# Fitting a helical minibinder to RecX

How does a small protein grip a surface where oily side chains lie among acids and bases? It has to cover nonpolar patches without stranding charges away from water. That was the problem posed by the regulatory protein RecX from a Leptospiraceae bacterium. Every structure and binding effect here was a model prediction, and experiments might show otherwise.

The target sequence: MSGANYNFDQTDEPDAFVGTDAVMPVLERFLAYRERAVHEVRLYLRRKRLVPDRETEERIIADLIATRLLDDERFARNRAEYRRRNGRGPIQIKSELMGLNVDRSIVGRVLAEQPDAEMRTIALQLLEKRCRRYDPDDPNTPARLKKYLLSRGYSFSLIESAWREFTNREQDTV

The starting 73-residue binder: DNPELREEVERNIDEVMDVYESLDDSKKARYGFLYRLAKAYRRKLRSRSSSPFIAFVPRIVRELLEFLKEERD

Predicted structure:
């Protein structure tokens, strides 16, 4: 045994903010790359086998929450805004947040805050870009465009609203 | 990217570091990880590395600053 792995200093001194010296550099890189949900950090600690037991895992998580480094409501708002501006509809955003184990009440509040007018404008822009891929005279083109928005996670009501405005802009050319 | 937002975030990171340095020795030992993370954020901000990073950093940095100010008091 060439290495001394005893960290008895931690048992005799005030607790360090977060886990052992071996854990902290790895966590620092993980957190510095991008914002994380609590569940992501929990899975990361387990997958990398960074902690010896669940008690240590929960202490690290609690310290990260107490210092505001982890906050699932902040995370959900930031992620939803980012996804929305990149053209993802509310249904996909909800699915992503639920899959990251964000609390259901948080997900509900974040989705309720989404600006309907902005979502419709983004959906309309997606239609205007996507329609260039299809023959406007093909009778299947409307169904393909609506299916495209559905696959992006837009609700039927948003699709119908965006479609109505899209077709109104096209009526003068028919 | 927004140069004004980048400059504001960098000033707030610098303030996080200043407030950390004003903590007593016990709290400096406890919160040294926060100081190192703030330095890592500043490095990524200067490197122009990724837009997902920029989307979340301003809020996290403001909240870290508030936390450290409360601990100083």
């Amino acid at each position: 045994m060439s290495g001394a792995n005893y960290n008895f200093d931690q048992t005799d001194e005030p607790d360090a903010f977060v886990g052992t010296d071996a854990v902290m550099p790895v966590l620092e890189r993980f957190l510095a790359y991008r914002e994380r949900a609590v569940h992501e950090v929990r899975l990361y600690l387990r997958r990398k086998r960074l902690v010896p037991d669940r008690e240590t895992e929960e202490r690290i998580i609690a310290d990260l929450i107490a210092t505001r480094l982890l906050d699932d409501e902040r995370f959900a708002r930031n992620r939803a805004e980012y996804r929305r501006r990149n053209g993802r509809g509310p249904i996909q955003i909800k699915s992503e947040l639920m899959g990251l184990n964000v609390d259901r009440s948080i997900v509900g509040r974040v989705l309720a805050e989404q600006p309907d007018a902005e979502m419709r404008t983004i959906a309309l822009q997606l239609l205007e870009k996507r329609c260039r891929r299809y023959d406007p005279d093909d009778p299947n083109t409307p169904a393909r465009l609506k299916k495209y928005l559905l696959s992006r996670g837009y609700s039927f009501s948003l699709i119908e609203s965006a479609w109505r405005e899209f077709t109104n802009r096209e009526q003068d050319t028919v | 990217d927004n140069p004004e937002l980048r400059e504001e975030v960098e000033r707030n990171i610098d303030e996080v570091m200043d407030v950390y340095e004003s903590l007593d020795d016990s709290k400096k030992a406890r919160y040294g990880f926060l100081y190192r993370l703030a330095k890592a954020y500043r490095r990524k901000l200067r490197s122009r590395s990724s837009s997902p990073f920029i989307a979340f950093v301003p809020r996290i940095v403001r909240e870290l600053l508030e936390f450290l100010k409360e601990e100083r008091d």

The binder met RecX through its second and third helices. Each variant was compared with the parent sequence, meaning the best design up to that point.

## 1. F33M + L34I + R36Q + L37K

We began in helix 2, where binder F33, L34 and L37 surrounded target L69 and binder R36 formed a salt bridge with target E28. Against the parent sequence, these substitutions were predicted to leave a far poorer binder. The pose shifted, the bridge vanished, methionine lost target F17 and L31, and lysine approached target R74. Thinner packing and charge repulsion probably combined.

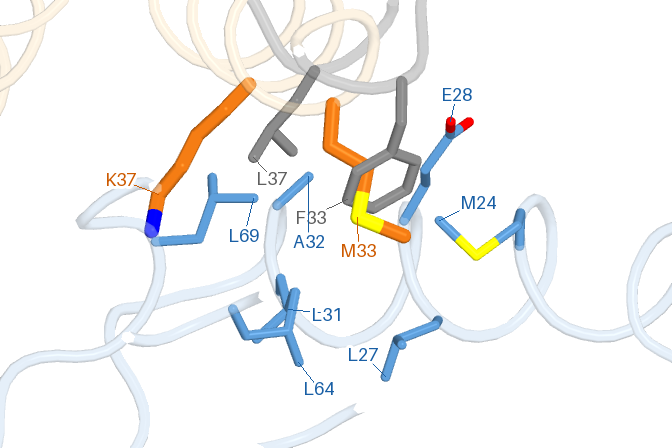
F33M and L37K near target M24, L31 and L69, with old side chains gray, new ones orange and target residues blue. The close-ups each come from a single predicted structure, whose polar contacts are dashed; the text follows the consensus of the predictions, so the two can differ.

## 2. Y31I + P52V

Binder Y31 rested on target F17, while binder P52 grazed target Y82. This pair weakened predicted binding. Valine settled against Y82, but isoleucine found no steady partner, so the lost aromatic contact may have outweighed the gain.

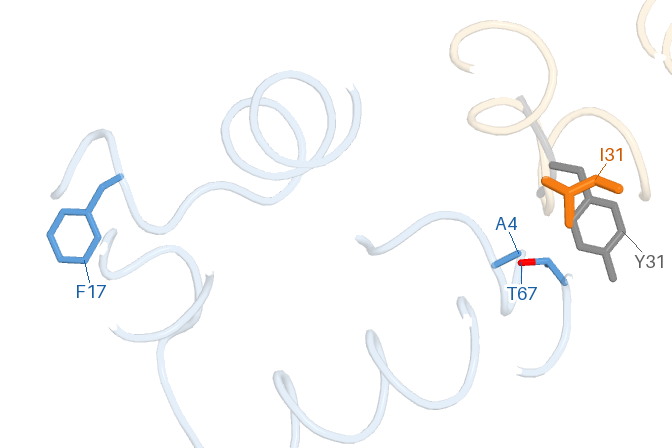
Y31I beside target F17 and T67.

## 3. L34V + L37V + F67L + E70K

Binder L34 touched target F17, T67 and L69, and binder L37 touched target L31, A32 and L69. Binder F67 lay on target T67, and binder E70 had no steady partner. This set deserved a look because it improved predicted binding, and it became the parent sequence.

Both valines kept target L69, the new leucine added target R68, and the lysine stayed free. Contacts with target F17 fell away, while binder F33 gained target L64. Smaller nonpolar side chains perhaps let the helices seat better, though no substitution was isolated.

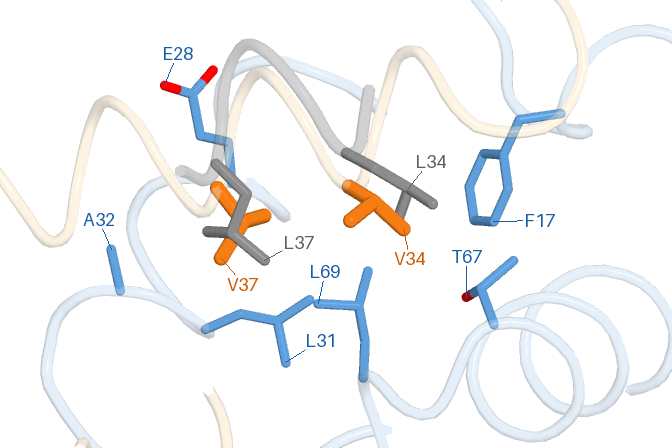
L34V and L37V near target F17, T67 and L69.

## 4. S26P + A29G + R30W + F53A

Binder S26 had no steady contact, binder A29 and R30 brushed target A16 and F17, and binder F53 skimmed target A32 and Y33. The variant was predicted to be a far poorer binder than its parent. No reliable pose emerged, so contacts could not explain why. Proline and glycine may have destabilized helix 2.

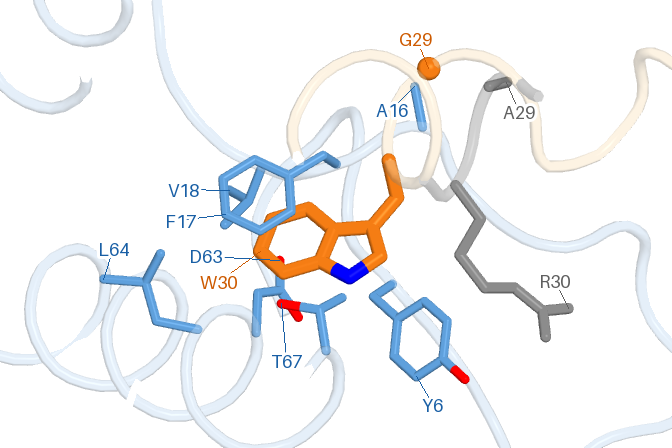
R30W and A29G near target A16 and F17, with the variant laid onto the earlier design's pose.

## 5. P52L + R59S

In helix 3, binder P52 hardly reached target Y82. Binder R59 lay against target R74, hydrogen-bonded to N78 and paired with E81. These substitutions strengthened modelled binding, and both were carried forward.

Leucine packed against target R34 and Y82, while serine gave up the salt bridge but kept the other contacts. Either added nonpolar burial or removing a positive charge beside target R74 could have helped.

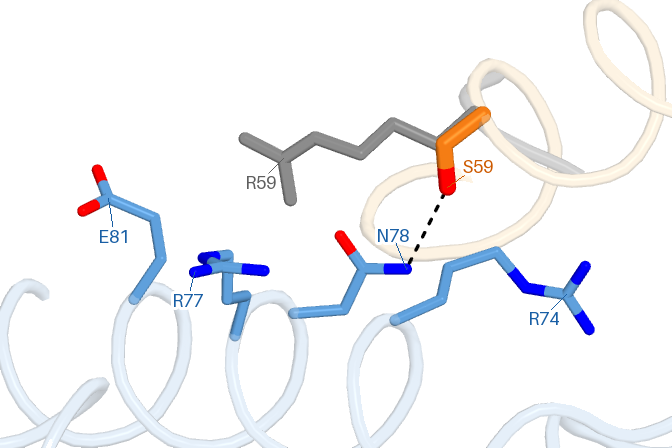
R59S among target R74, N78 and E81.

## 6. R43K + F53Y + F56Q + E63Y

Binder R43 bridged to target E28, and binder E63 to target R68 and R74. Binder F53 grazed target A32 and Y33, while binder F56 covered target E35, N78, R79 and Y82. What stood out was a large drop in predicted binding. Although Y53 gained packing on target Y33, those bridges disappeared and glutamine retained only E35, losses that plausibly added up.

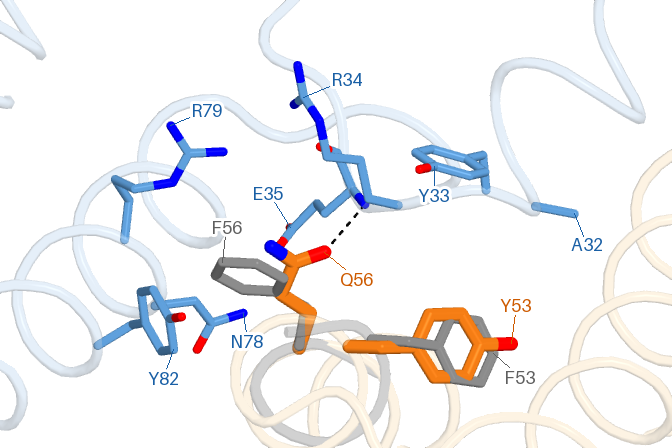
F56Q and F53Y near target Y33, E35 and Y82.

## 7. G32E + E71A

Neither binder G32 nor E71 touched the target steadily. Predicted binding was essentially unchanged, and the parent sequence stayed. The replacements found no partners either, which probably explained the tolerance.

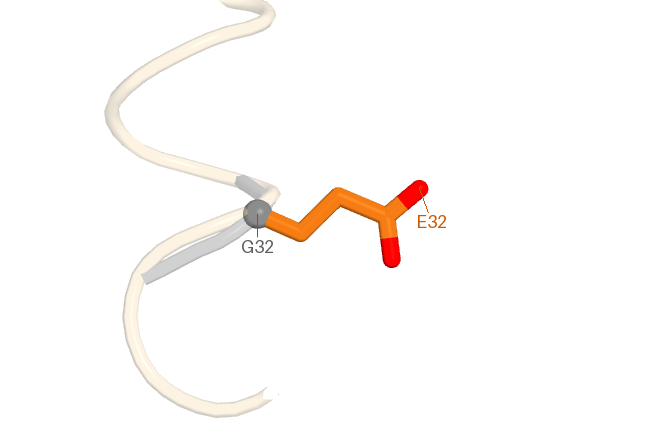
G32E, with no target residue close enough to draw.

## 8. Y41Q + K44G + F56I + L64A

Binder Y41 and K44 leaned on target A32 and Y33, respectively. Binder F56 spanned target E35 to Y82, and binder L64 packed against target R68 and L69. This combination weakened computed binding. Glutamine held on to A32, but the other replacements lost steady contact, suggesting that too much packing had been removed at once.

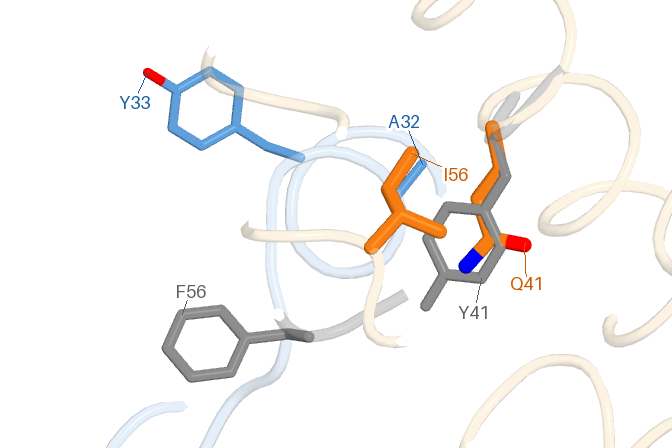
F56I and Y41Q with target A32 and Y33, the old binder laid onto the new pose.

## 9. V34L + L52D + F56D + E63D

Binder V34 touched target T67 and L69, and binder L52 and F56 shared target Y82. Binder E63 paired with target R68 and R74. Interestingly, these substitutions hardly moved predicted binding, and the parent sequence was retained.

Binder D63 kept both bridges and D52 hydrogen-bonded to target Y82, but leucine made only glancing contact and D56 sat beside the like-charged target E35. Acids near this arginine-rich region may have offset the lost packing. Evidently the ring at 56 was not indispensable.

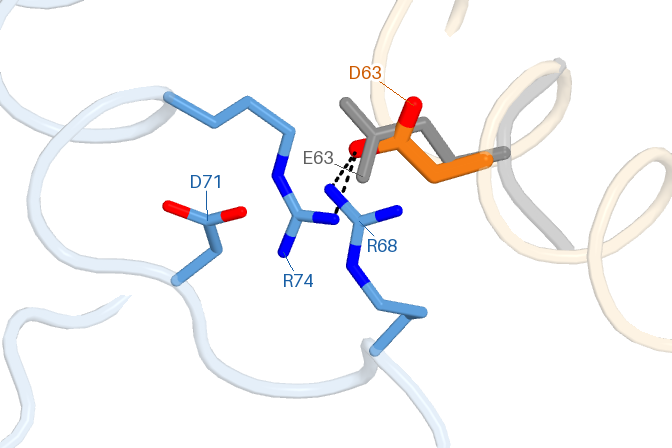
E63D beside target R68, D71 and R74.

## 10. F33W + I60V

Binder F33 nestled among target M24, L27, E28, L31, L64 and L69, while binder I60 touched target E35 and R74. Against the parent sequence, this pair was predicted to leave a poorer binder. Valine kept its partners. Tryptophan gained target V23 but lost E28 and L31, and binder R43 lost its bridge, so the larger ring may have fitted badly.

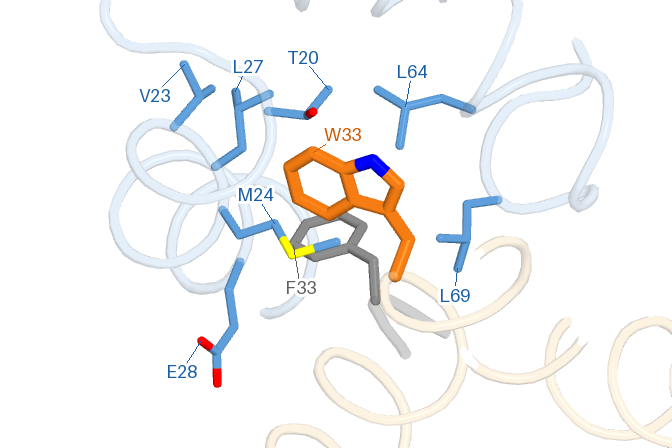
F33W among target V23, M24, L27 and L69.

## 11. F33Y + A55F + L64Y + L67M

Binder F33 filled its nonpolar pocket, and binder A55 touched target Y82. Binder L64 and L67 covered the target stretch from T67 to L69. These substitutions sharply weakened predicted binding.

Phenylalanine added target E81 and R85, and methionine kept its partners. However, binder Y33 retained only target M24 and L69, and binder Y64 lost target R68. Bulkier, more polar residues probably suited these spots poorly.

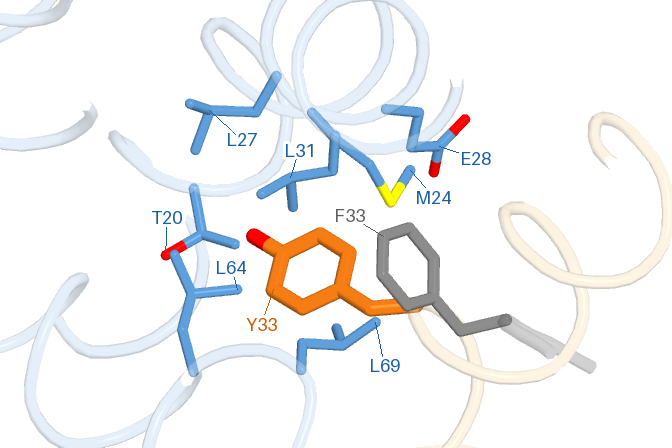
F33Y near target M24, L31 and L69.

## 12. K44V + S59E

Binder K44 lay along target Y33, and binder S59 contacted target R74 and N78. This pair was instructive because it impaired modelled binding. Glutamate kept the serine's contacts without gaining a salt bridge. Valine lost Y33, suggesting that the lysine's reach had been useful.

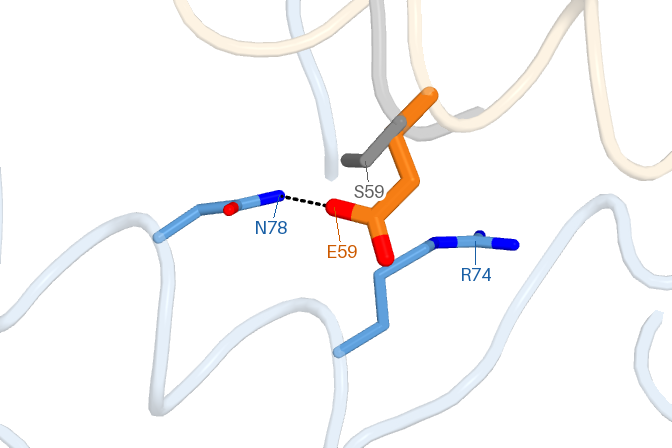
S59E beside target R74 and N78.

## 13. I60V + L64D

Binder I60 sat against target E35 and R74, and binder L64 against target R68 and L69. The variant was predicted to be a far poorer binder than its parent. Valine again kept its contacts, whereas aspartate only skimmed the target. A charge facing nonpolar L69 was the likelier culprit, though it was not tested alone.

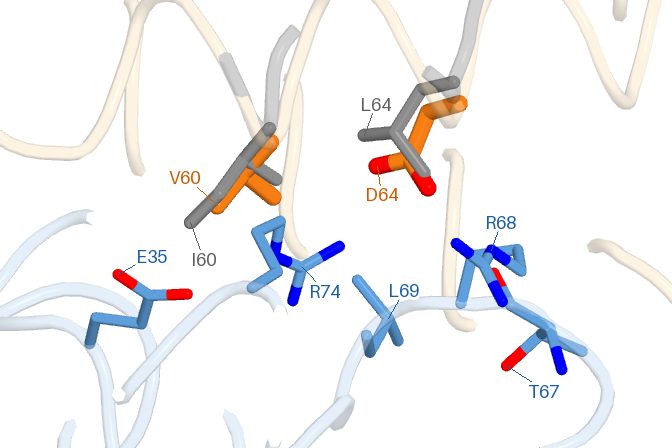
I60V and L64D near target E35, R68, L69 and R74.

## 14. R36L + F53L + S59I + I60M

Binder R36 bridged to target E28, and binder F53 brushed target A32 and Y33. Binder S59 hydrogen-bonded to target N78, and binder I60 touched target E35 and R74. These substitutions greatly weakened predicted binding. The bridge, hydrogen bond and I60's contact with E35 all went, and L53 remained marginal. Extra hydrophobicity apparently could not replace polar pairing.

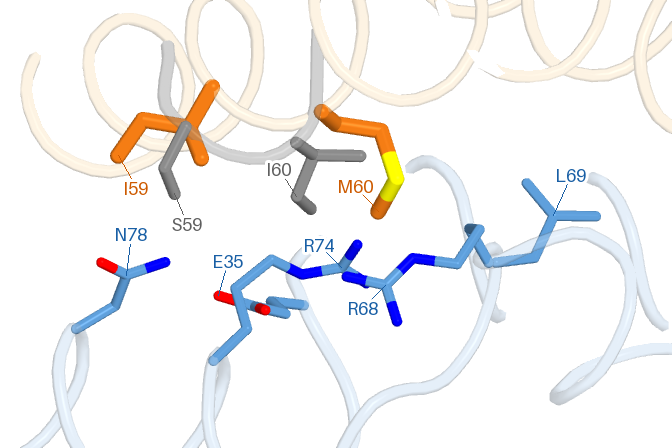
I60M and S59I near target E35, R74 and N78.

## 15. F56H + L64Y

Binder F56 covered target E35, N78, R79 and Y82, while binder L64 met target R68 and L69. This pair merited attention because it impaired predicted binding. Histidine hydrogen-bonded to E35 and R79 but lost Y82, and tyrosine again lost R68. The new bonds perhaps failed to repay the lost packing.

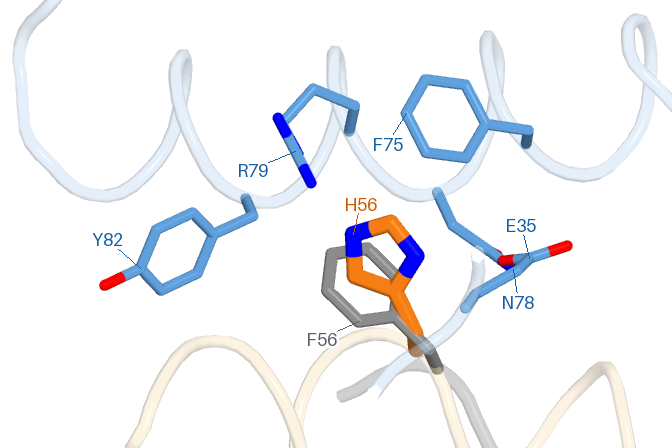
F56H among target E35, R79 and Y82.

## 16. A40D + A55W + F56V + L64M

Binder A40 touched target E28, binder A55 and F56 shared target Y82, and binder L64 rested on target R68 and L69. Against the parent sequence, this set was predicted to leave a far poorer binder.

Aspartate crowded the like-charged E28, and binder R43 lost its bridge. Tryptophan gained target E81 and R85, but valine lost R79 and Y82, and methionine only grazed L69. Repulsion and looser packing probably both contributed.

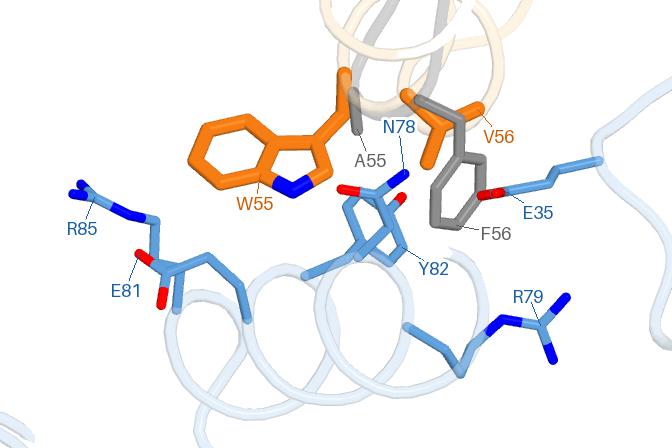
F56V and A55W near target E35, Y82 and R85.

## What the predictions favored

The best design came from variant 5 and carried L34V + L37V + P52L + R59S + F67L + E70K. It was predicted to bind far better than the starting design, with a confidently modelled interface.

Its sequence: DNPELREEVERNIDEVMDVYESLDDSKKARYGFVYRVAKAYRRKLRSRSSSLFIAFVPSIVRELLELLKKERD

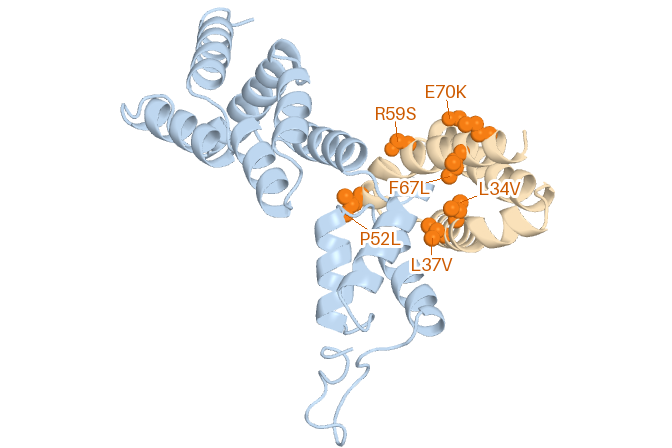
The final complex, with the target pale blue, the binder pale orange and side chains that differ from the start as orange spheres.

Since substitutions always came in groups, preferences at single positions remained inferences. The predictions favored a nonpolar core around target L69, with binder F33 in the neighboring pocket, small valines at 34 and 37, and leucines at 64 and 67. Binder I60 covered target E35 and R74, while L52 and F56 packed against target Y82, although one acidic combination did about as well there.

Around that core, the predictions favored binder arginines at 36 and 43 facing target E28, an acid at 63 facing target R68 and R74, a small hydrogen-bonding residue at 59 facing target N78, and a long side chain at 44 reaching target Y33. They disfavored variants that replaced binder F33 or L64, put charge at 37, placed an acid beside target E28, or introduced helix breakers into helix 2.